The binder, a nanobody, covered a patch of strands and loops on a TrkA domain protein from Amycolatopsis. This surface offered exposed backbone for hydrogen bonding and a mixture of histidines, charged residues and small nonpolar spots. Every outcome described here is a prediction drawn from computed structures of the two proteins together, and nothing was measured.

Target sequence: METESHRLPGHRRVHHVRTRSGEHLAVLHSGAGRSLLLYGTDDPDTPERSIALDGDEADRIAELLHAEPIRDRLDDLERRLDGLAC

Starting binder: EVQLVESGGGLVQPGGSLRLSCAASGRTSSVFEKGWYRQAPGKGRELVAGIELKSGSTGYADSVKGRFTISRDNAKNTLYLQMNSLRPEDTAVYYCAFGRVGGFGRDPSDLSYWGQGTLVTVSS

Structure prediction before any mutation:
Amino acid sequence: METESHRLPGHRRVHHVRTRSGEHLAVLHSGAGRSLLLYGTDDPDTPERSIALDGDEADRIAELLHAEPIRDRLDDLERRLDGLAC
Amino acid sequence: EVQLVESGGGLVQPGGSLRLSCAASGRTSSVFEKGWYRQAPGKGRELVAGIELKSGSTGYADSVKGRFTISRDNAKNTLYLQMNSLRPEDTAVYYCAFGRVGGFGRDPSDLSYWGQGTLVTVSS
């Protein structure tokens, strides 16, 4: 995964991300808000879509990307332990 | 390259209104956002209003919310700032700025373009 970051006017920052599969997206920081910038293949300098998120929405999406509920993690560990006992 | 020319500044009494215009020329196809900034004497340049072109989202400084409105005319490649209920503390040089978000390997110095500014003075 490659990342590249730039400062923008108005105390904002953009973080460009290229996944190992070659997909390009960016995250624009503006105060508490975030915008997800989705790039296509035709123009590497211009996002095709922008999805604006307020701070609460961004926090919720970050939770979805990072963590499983603790119950789900405990259930997964139990399944792994049961497999070892076999 | 983008060239920006502001107009519409001047002297106005408190409570009055002005409309600023920003005419753009050159390559604007990759511009992601447009905005108005201002700089009062002895102070730094601050964001007044901005618009993100893909989402249409607008943002305003708290000091101008409800009084200023940013808008655009894509056919004329022009950005506007309607300023109502003007106060003496709104006195500043107002700058139009166009910004890109760039991509991988882009020179950061190519991410913003600024006009020369237009003076707004609010005084009785």

Residues are numbered sequentially along each chain, without an antibody numbering scheme. At the start, the binder's CDR3 loop lay across the target's strands, with Phe104 against target Glu2, Thr3, Glu4, His16, Val17, Arg18 and His24. In CDR1, Phe32 rested on target Leu37, Pro47 and Ser50, while Glu33 formed a salt bridge with target Arg12. Framework residues Tyr37 and Trp114 met target Pro9. Every swap was made in the binder, and each trial was compared with the parent sequence, the best design up to that point.

Trial 1 made the CDR3 swap Asp107Ser, and predicted affinity stayed about the same. Neither side chain had a steady contact with the target, which may be why removing the charge mattered little. Nearby, binder Pro108 picked up target His6 while binder Leu111 left target Leu8. The parent sequence was kept.

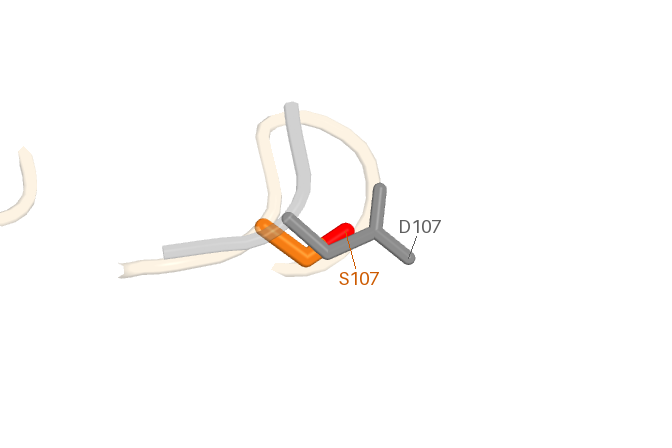
Asp107Ser has no target residue close enough to draw; the close-ups show the old side chain in gray, the new one in orange and target residues in blue. Only one of the repeated predictions is pictured each time, with dashes for its possible hydrogen bonds; the description keeps to bonds found in a majority of the models.

Trial 2 combined Phe32Ile, Gly102Arg and Gly103Ala, giving a poorer predicted binder that was not kept. Phe32 had supplied CDR1's nonpolar packing, the backbone of Gly102 had hydrogen-bonded to target Tyr39, and Gly103 had skimmed target His6, His16 and their neighbors. The variant could not be placed reliably on the target. Losing the ring or crowding the glycine positions could each have been responsible.

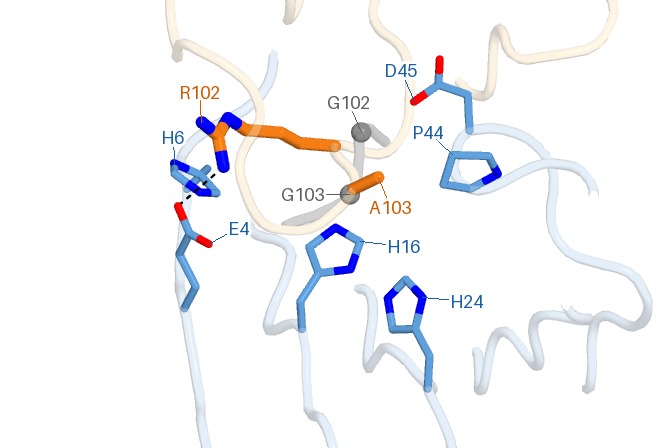
Gly102Arg and Gly103Ala are shown with target Glu4, His6, His16, His24, Pro44 and Asp45.

With Ser55Gln, Val101Leu and Gly105Arg in trial 3, predicted affinity rose. In CDR2, Ser55 had only grazed target Ser50, whereas the longer glutamine hydrogen-bonded to its backbone. Leu101 preserved valine's backbone bond to target His16 and its packing on target Leu37 and Pro47. Arg105 gave up glycine's backbone bond to target Glu4 and found no steady partner.

Elsewhere, binder Gly103 gained a backbone bond to target His6 and binder Ser30 settled on target Asp45, though Phe32 lost some packing and binder Glu52 lost its bond to Ser50. No single swap could be credited, and all three entered the parent sequence.

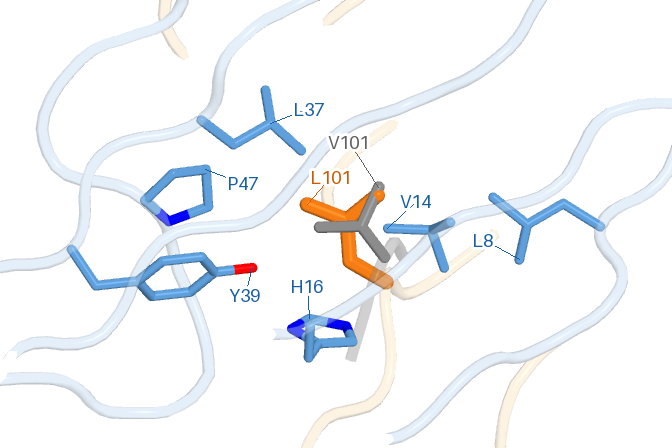
Val101Leu is shown with target Leu8, Val14, His16, Leu37, Tyr39 and Pro47.

Pro108Arg, tested in trial 4, was strongly disfavored by the calculation. Proline had no steady target contact in the parent sequence, yet the arginine variant had no dependable binding pose, so the contacts do not explain the result. Proline restricts backbone rotation and may have helped hold CDR3 in shape. It stayed.

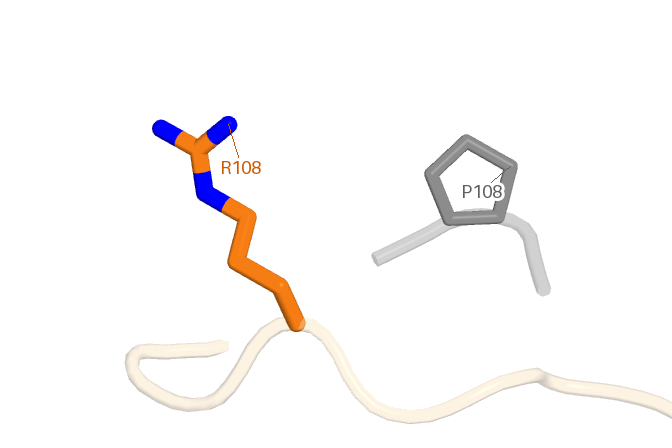
Pro108Arg is laid onto the parent's pose, with no target residue near enough to draw.

Trial 5 introduced Gly103Pro, Phe104Val and Ser112Asn, for a large predicted loss. Gly103 had bonded to target His6, Phe104 had spread across the strands, and Ser112 had touched target Pro9. Proline lacks a backbone NH and valine covers far less surface than phenylalanine, so there were several possible causes. The modeled arrangement was uncertain, and the swaps were dropped.

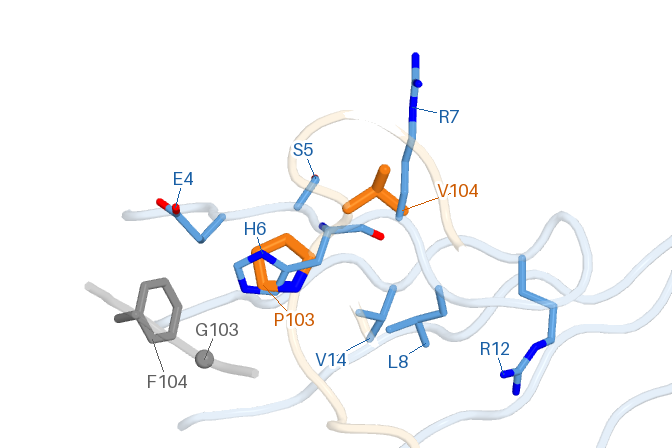
Phe104Val and Gly103Pro are laid onto the parent's pose near target Glu4, His6, Leu8, Arg12 and Val14.

In trial 6, Gly102Tyr alone was predicted to bind far worse. Glycine had sat lightly against target His6 and His16, and with tyrosine no convincing complex emerged. The loop may have had no room for a ring there, or it may have needed backbone angles that glycine adopts most easily. Glycine was retained.

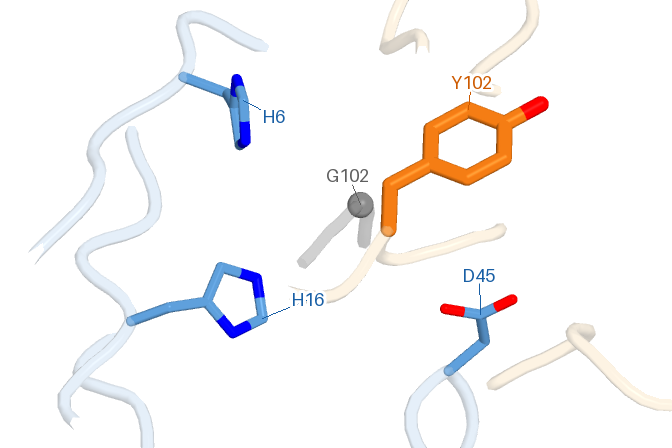
Gly102Tyr is shown with target His6, His16 and Asp45.

Ser30Tyr, Glu33Pro and Ser112Thr made the design in trial 7 a much poorer predicted binder. The serines had packed on target Asp45 and Pro9, respectively, and Glu33 had paired with target Arg12. Proline cannot form that salt bridge, and tyrosine adds considerable bulk to CDR1. With no trustworthy pose and three simultaneous changes, the cause remained open, and none was adopted.

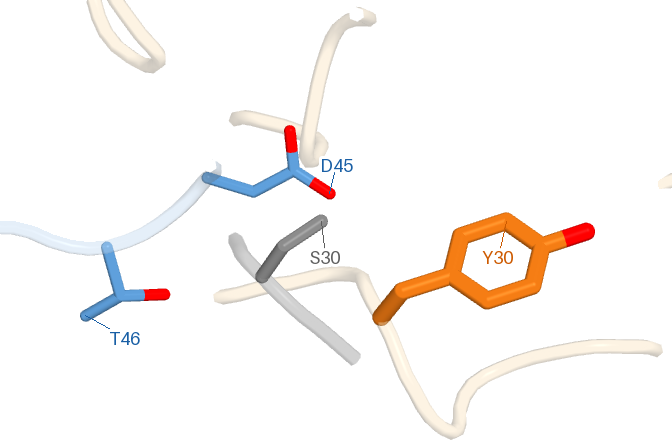
Ser30Tyr is laid onto the parent's pose beside target Asp45 and Thr46.

Predicted affinity fell sharply with Glu33Asp, Leu101Thr and Gly103Gln in trial 8. Aspartate kept the charge that had faced target Arg12 but shortened its reach. Threonine offered less nonpolar surface for target Leu37 and Pro47, and glutamine added a side chain where the binder's backbone had met target His6. Any of these might have mattered, but the pose was too doubtful to say. The parent sequence stood.

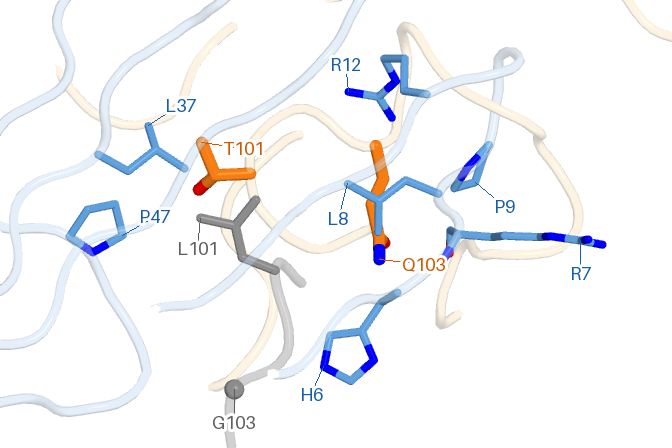
Leu101Thr and Gly103Gln are laid onto the parent's pose near target His6, Leu8, Arg12, Leu37 and Pro47.

Trial 9 changed CDR3 with Leu101Arg, Gly102Phe and Phe104Met, and the calculation heavily disfavored it. The swaps put a charge where leucine had met target Leu37 and Pro47, a ring where glycine had brushed target His6 and His16, and a flexible chain in place of the broad Phe104 ring. No reliable placement was found, and the set was discarded. Bulk at 102 may have been enough, given the tyrosine result.

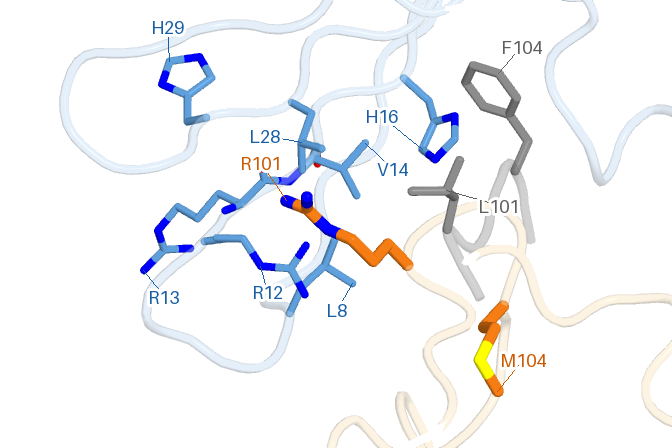
Leu101Arg and Phe104Met are laid onto the parent's pose near target Leu8, Arg12, Val14, His16 and Leu28.

Ser30Thr, Gly102Leu and Gly103Glu together brought a steep predicted loss in trial 10. Threonine added a branch at the contact with target Asp45, while both glycines near target His6 acquired sizable side chains. The variant had no well-defined pose and was set aside. This fitted the idea of a close-lying loop, though it isolated none of the swaps.

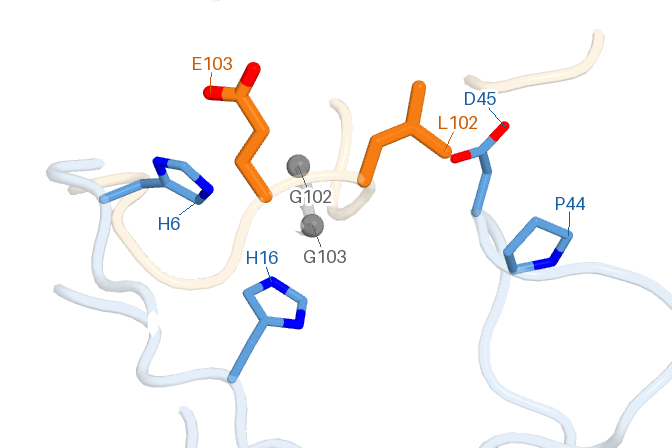
Gly103Glu and Gly102Leu are laid onto the parent's pose near target His6, His16, Pro44 and Asp45.

Trial 11 tested Ser30Leu, which was predicted to bind much worse. Serine had packed on target Asp45, and the leucine variant could not be positioned with confidence. A small polar residue probably suited that acidic neighbor better than a larger, greasy one. Serine remained.

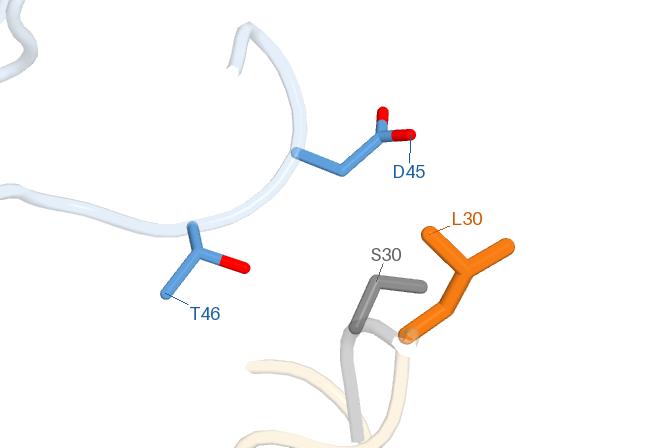
Ser30Leu is laid onto the parent's pose beside target Asp45 and Thr46.

In trial 12, Leu53Thr, Gly99Leu and Arg105Gly produced a better predicted binder. Position 53 in CDR2 had no steady contact before or after. Where Gly99 had offered none, leucine packed on the nonpolar ring of target Pro9, and restoring Gly105 recovered the backbone bond to target Glu4.

Binder Phe32 also gained target Leu28 and Leu37, and binder Tyr37 hydrogen-bonded to target Arg12, while binder Ser30, Leu101 and Leu111 each lost some packing. Covering Pro9 was a plausible contributor, though its share was unknown. All three swaps were carried forward.

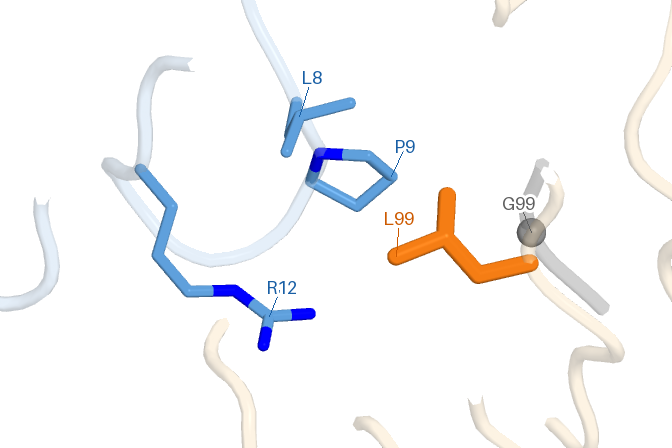
Gly99Leu is shown with target Leu8, Pro9 and Arg12.

Phe32Leu, in trial 13, caused a large fall in predicted affinity. The ring had spanned target Leu28, Leu37 and Pro47, whereas leucine left the binding arrangement unresolved. Being nonpolar was apparently insufficient, and the size or flat shape of phenylalanine seemed to matter. It was kept.

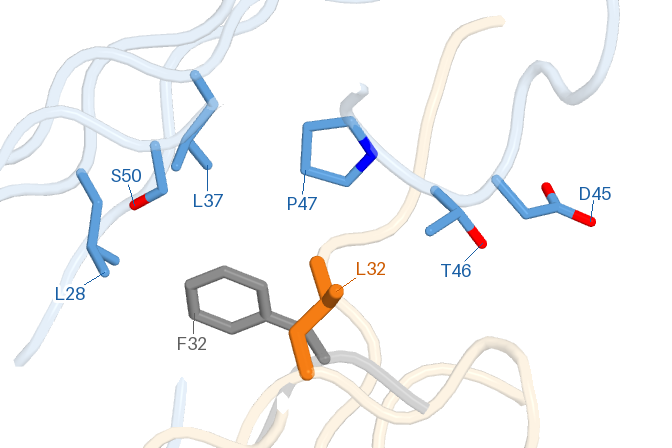
Phe32Leu is shown with target Leu28, Leu37, Asp45, Thr46, Pro47 and Ser50.

Trial 14 joined Ser30Leu, Phe32His and Glu33Ser, and was strongly disfavored by the calculation. Ser30 had by then only brushed target Asp43, Asp45 and Thr46. Histidine offered a smaller, more polar ring to the nonpolar patch, and serine at 33 removed the charge facing target Arg12. No credible pose resulted, and the swaps were not kept. Since Ser30Leu had already given a predicted loss alone, little could be concluded about the other two.

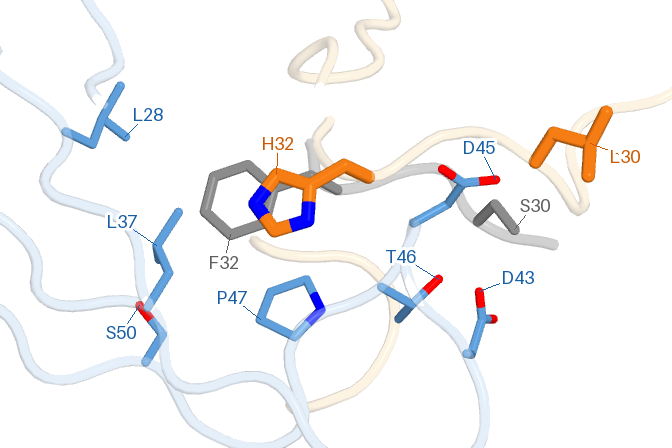
Phe32His and Ser30Leu are shown with target Leu28, Leu37, Asp43, Asp45, Thr46 and Pro47.

Ser112Ala gave a predicted gain in trial 15. Serine had no steady contact in this parent sequence, and alanine only just reached target Pro9. Binder Gln55 gained packing on target Arg49 and binder Leu111 regained target His6, but Phe32 left target Leu28, and binder Gly105 and Arg106 lost backbone bonds to target Glu4 and His6. These mixed changes did not clearly explain the result, though a small nonpolar group may have suited the edge of Pro9. Alanine joined the parent sequence.

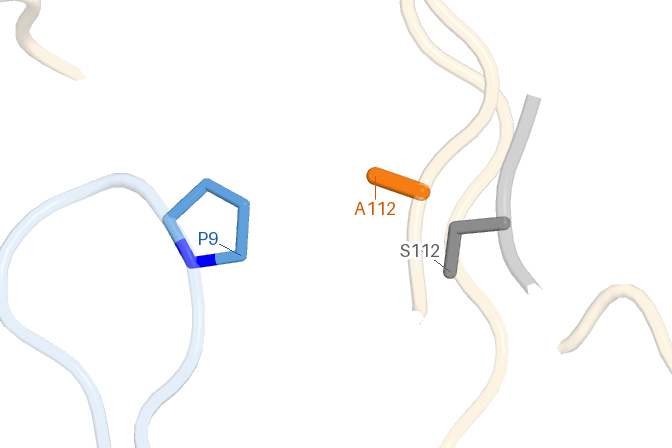
Ser112Ala is shown beside target Pro9.

With Phe32Ala in trial 16, the design was predicted to bind far worse. Phenylalanine had packed on target Leu37 and Pro47, while alanine made only glancing contact with target Asp45, Thr46 and Pro47. Binder Leu99 and Leu101 also lost packing on target Leu8 and Pro47, respectively. New contacts from binder Lys54 to target Thr46 and binder Gly103 to target His16 apparently could not replace the ring, so Phe32 stayed.

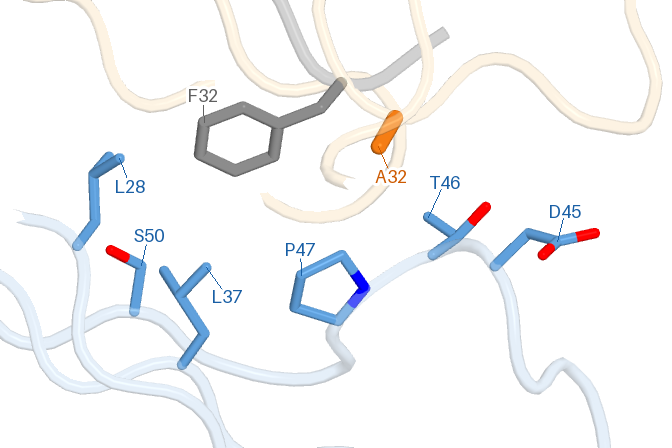
Phe32Ala is shown with target Leu28, Leu37, Asp45, Thr46, Pro47 and Ser50.

Trial 17 made Gly105Arg on its own, and predicted affinity rose. Glycine had been only grazing target Glu4, whereas Arg105 formed a backbone hydrogen bond to target His6. Binder Gly103 gained a backbone bond to target His16 and binder Tyr37 packed on target Gly10, although binder Arg106 lost its salt bridge with target Asp45. The benefit seemed to come from how the loop sat, since the arginine formed no salt bridge of its own. It had lacked steady contacts in trial 3, suggesting that its role depended on the surrounding sequence. The swap was kept.

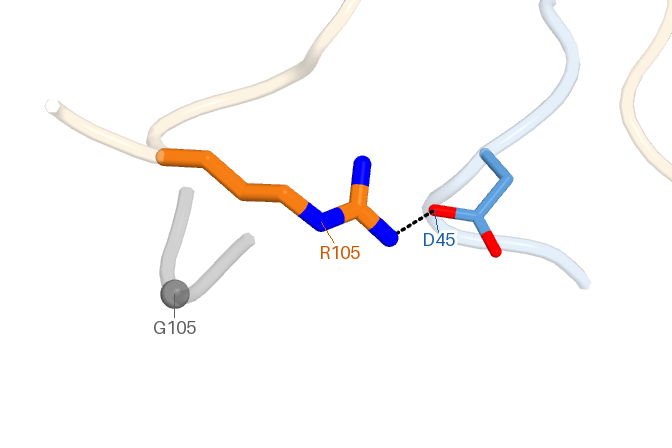
Gly105Arg is shown with target Asp45, with the previous binder laid onto the new pose.

That design was the best overall, with a confidently modeled interface and far better predicted binding than the start. It carried Leu53Thr, Ser55Gln, Gly99Leu, Val101Leu, Gly105Arg and Ser112Ala.

Final binder: EVQLVESGGGLVQPGGSLRLSCAASGRTSSVFEKGWYRQAPGKGRELVAGIETKQGSTGYADSVKGRFTISRDNAKNTLYLQMNSLRPEDTAVYYCAFLRLGGFRRDPSDLAYWGQGTLVTVSS

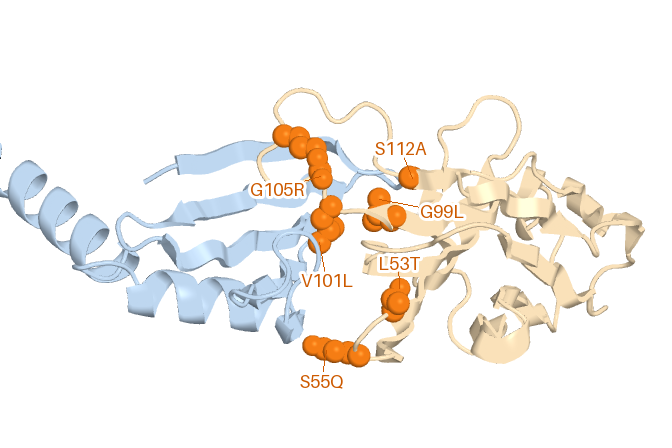
The whole final complex shows the target in pale blue, the binder in pale orange and the side chains that differ from the start as orange spheres.

The predictions favored a binder that laid its CDR3 backbone against target His6 and His16, hydrogen-bonding through positions 101, 103 and 105, with glycine at 102, proline at 108 and, in this setting, arginine at 105. They favored a large nonpolar ring at binder position 32 over target Leu37 and Pro47, a small polar residue at 30 beside target Asp45, and alanine at 112 near target Pro9.

The favored design also had Phe104 across the strands, Leu99 on target Leu8 and Pro9, Leu101 on target Pro47, Glu33 paired with target Arg12, and Gln55 reaching target Ser50. These binder residues and Gly103 were changed only in groups, so their individual worth was less certain, while framework Tyr37 and Trp114, which covered Pro9, were never varied. The clearest things to avoid, according to the predictions, were shrinking Phe32, adding bulk at 30 or 102, and replacing Pro108 with arginine.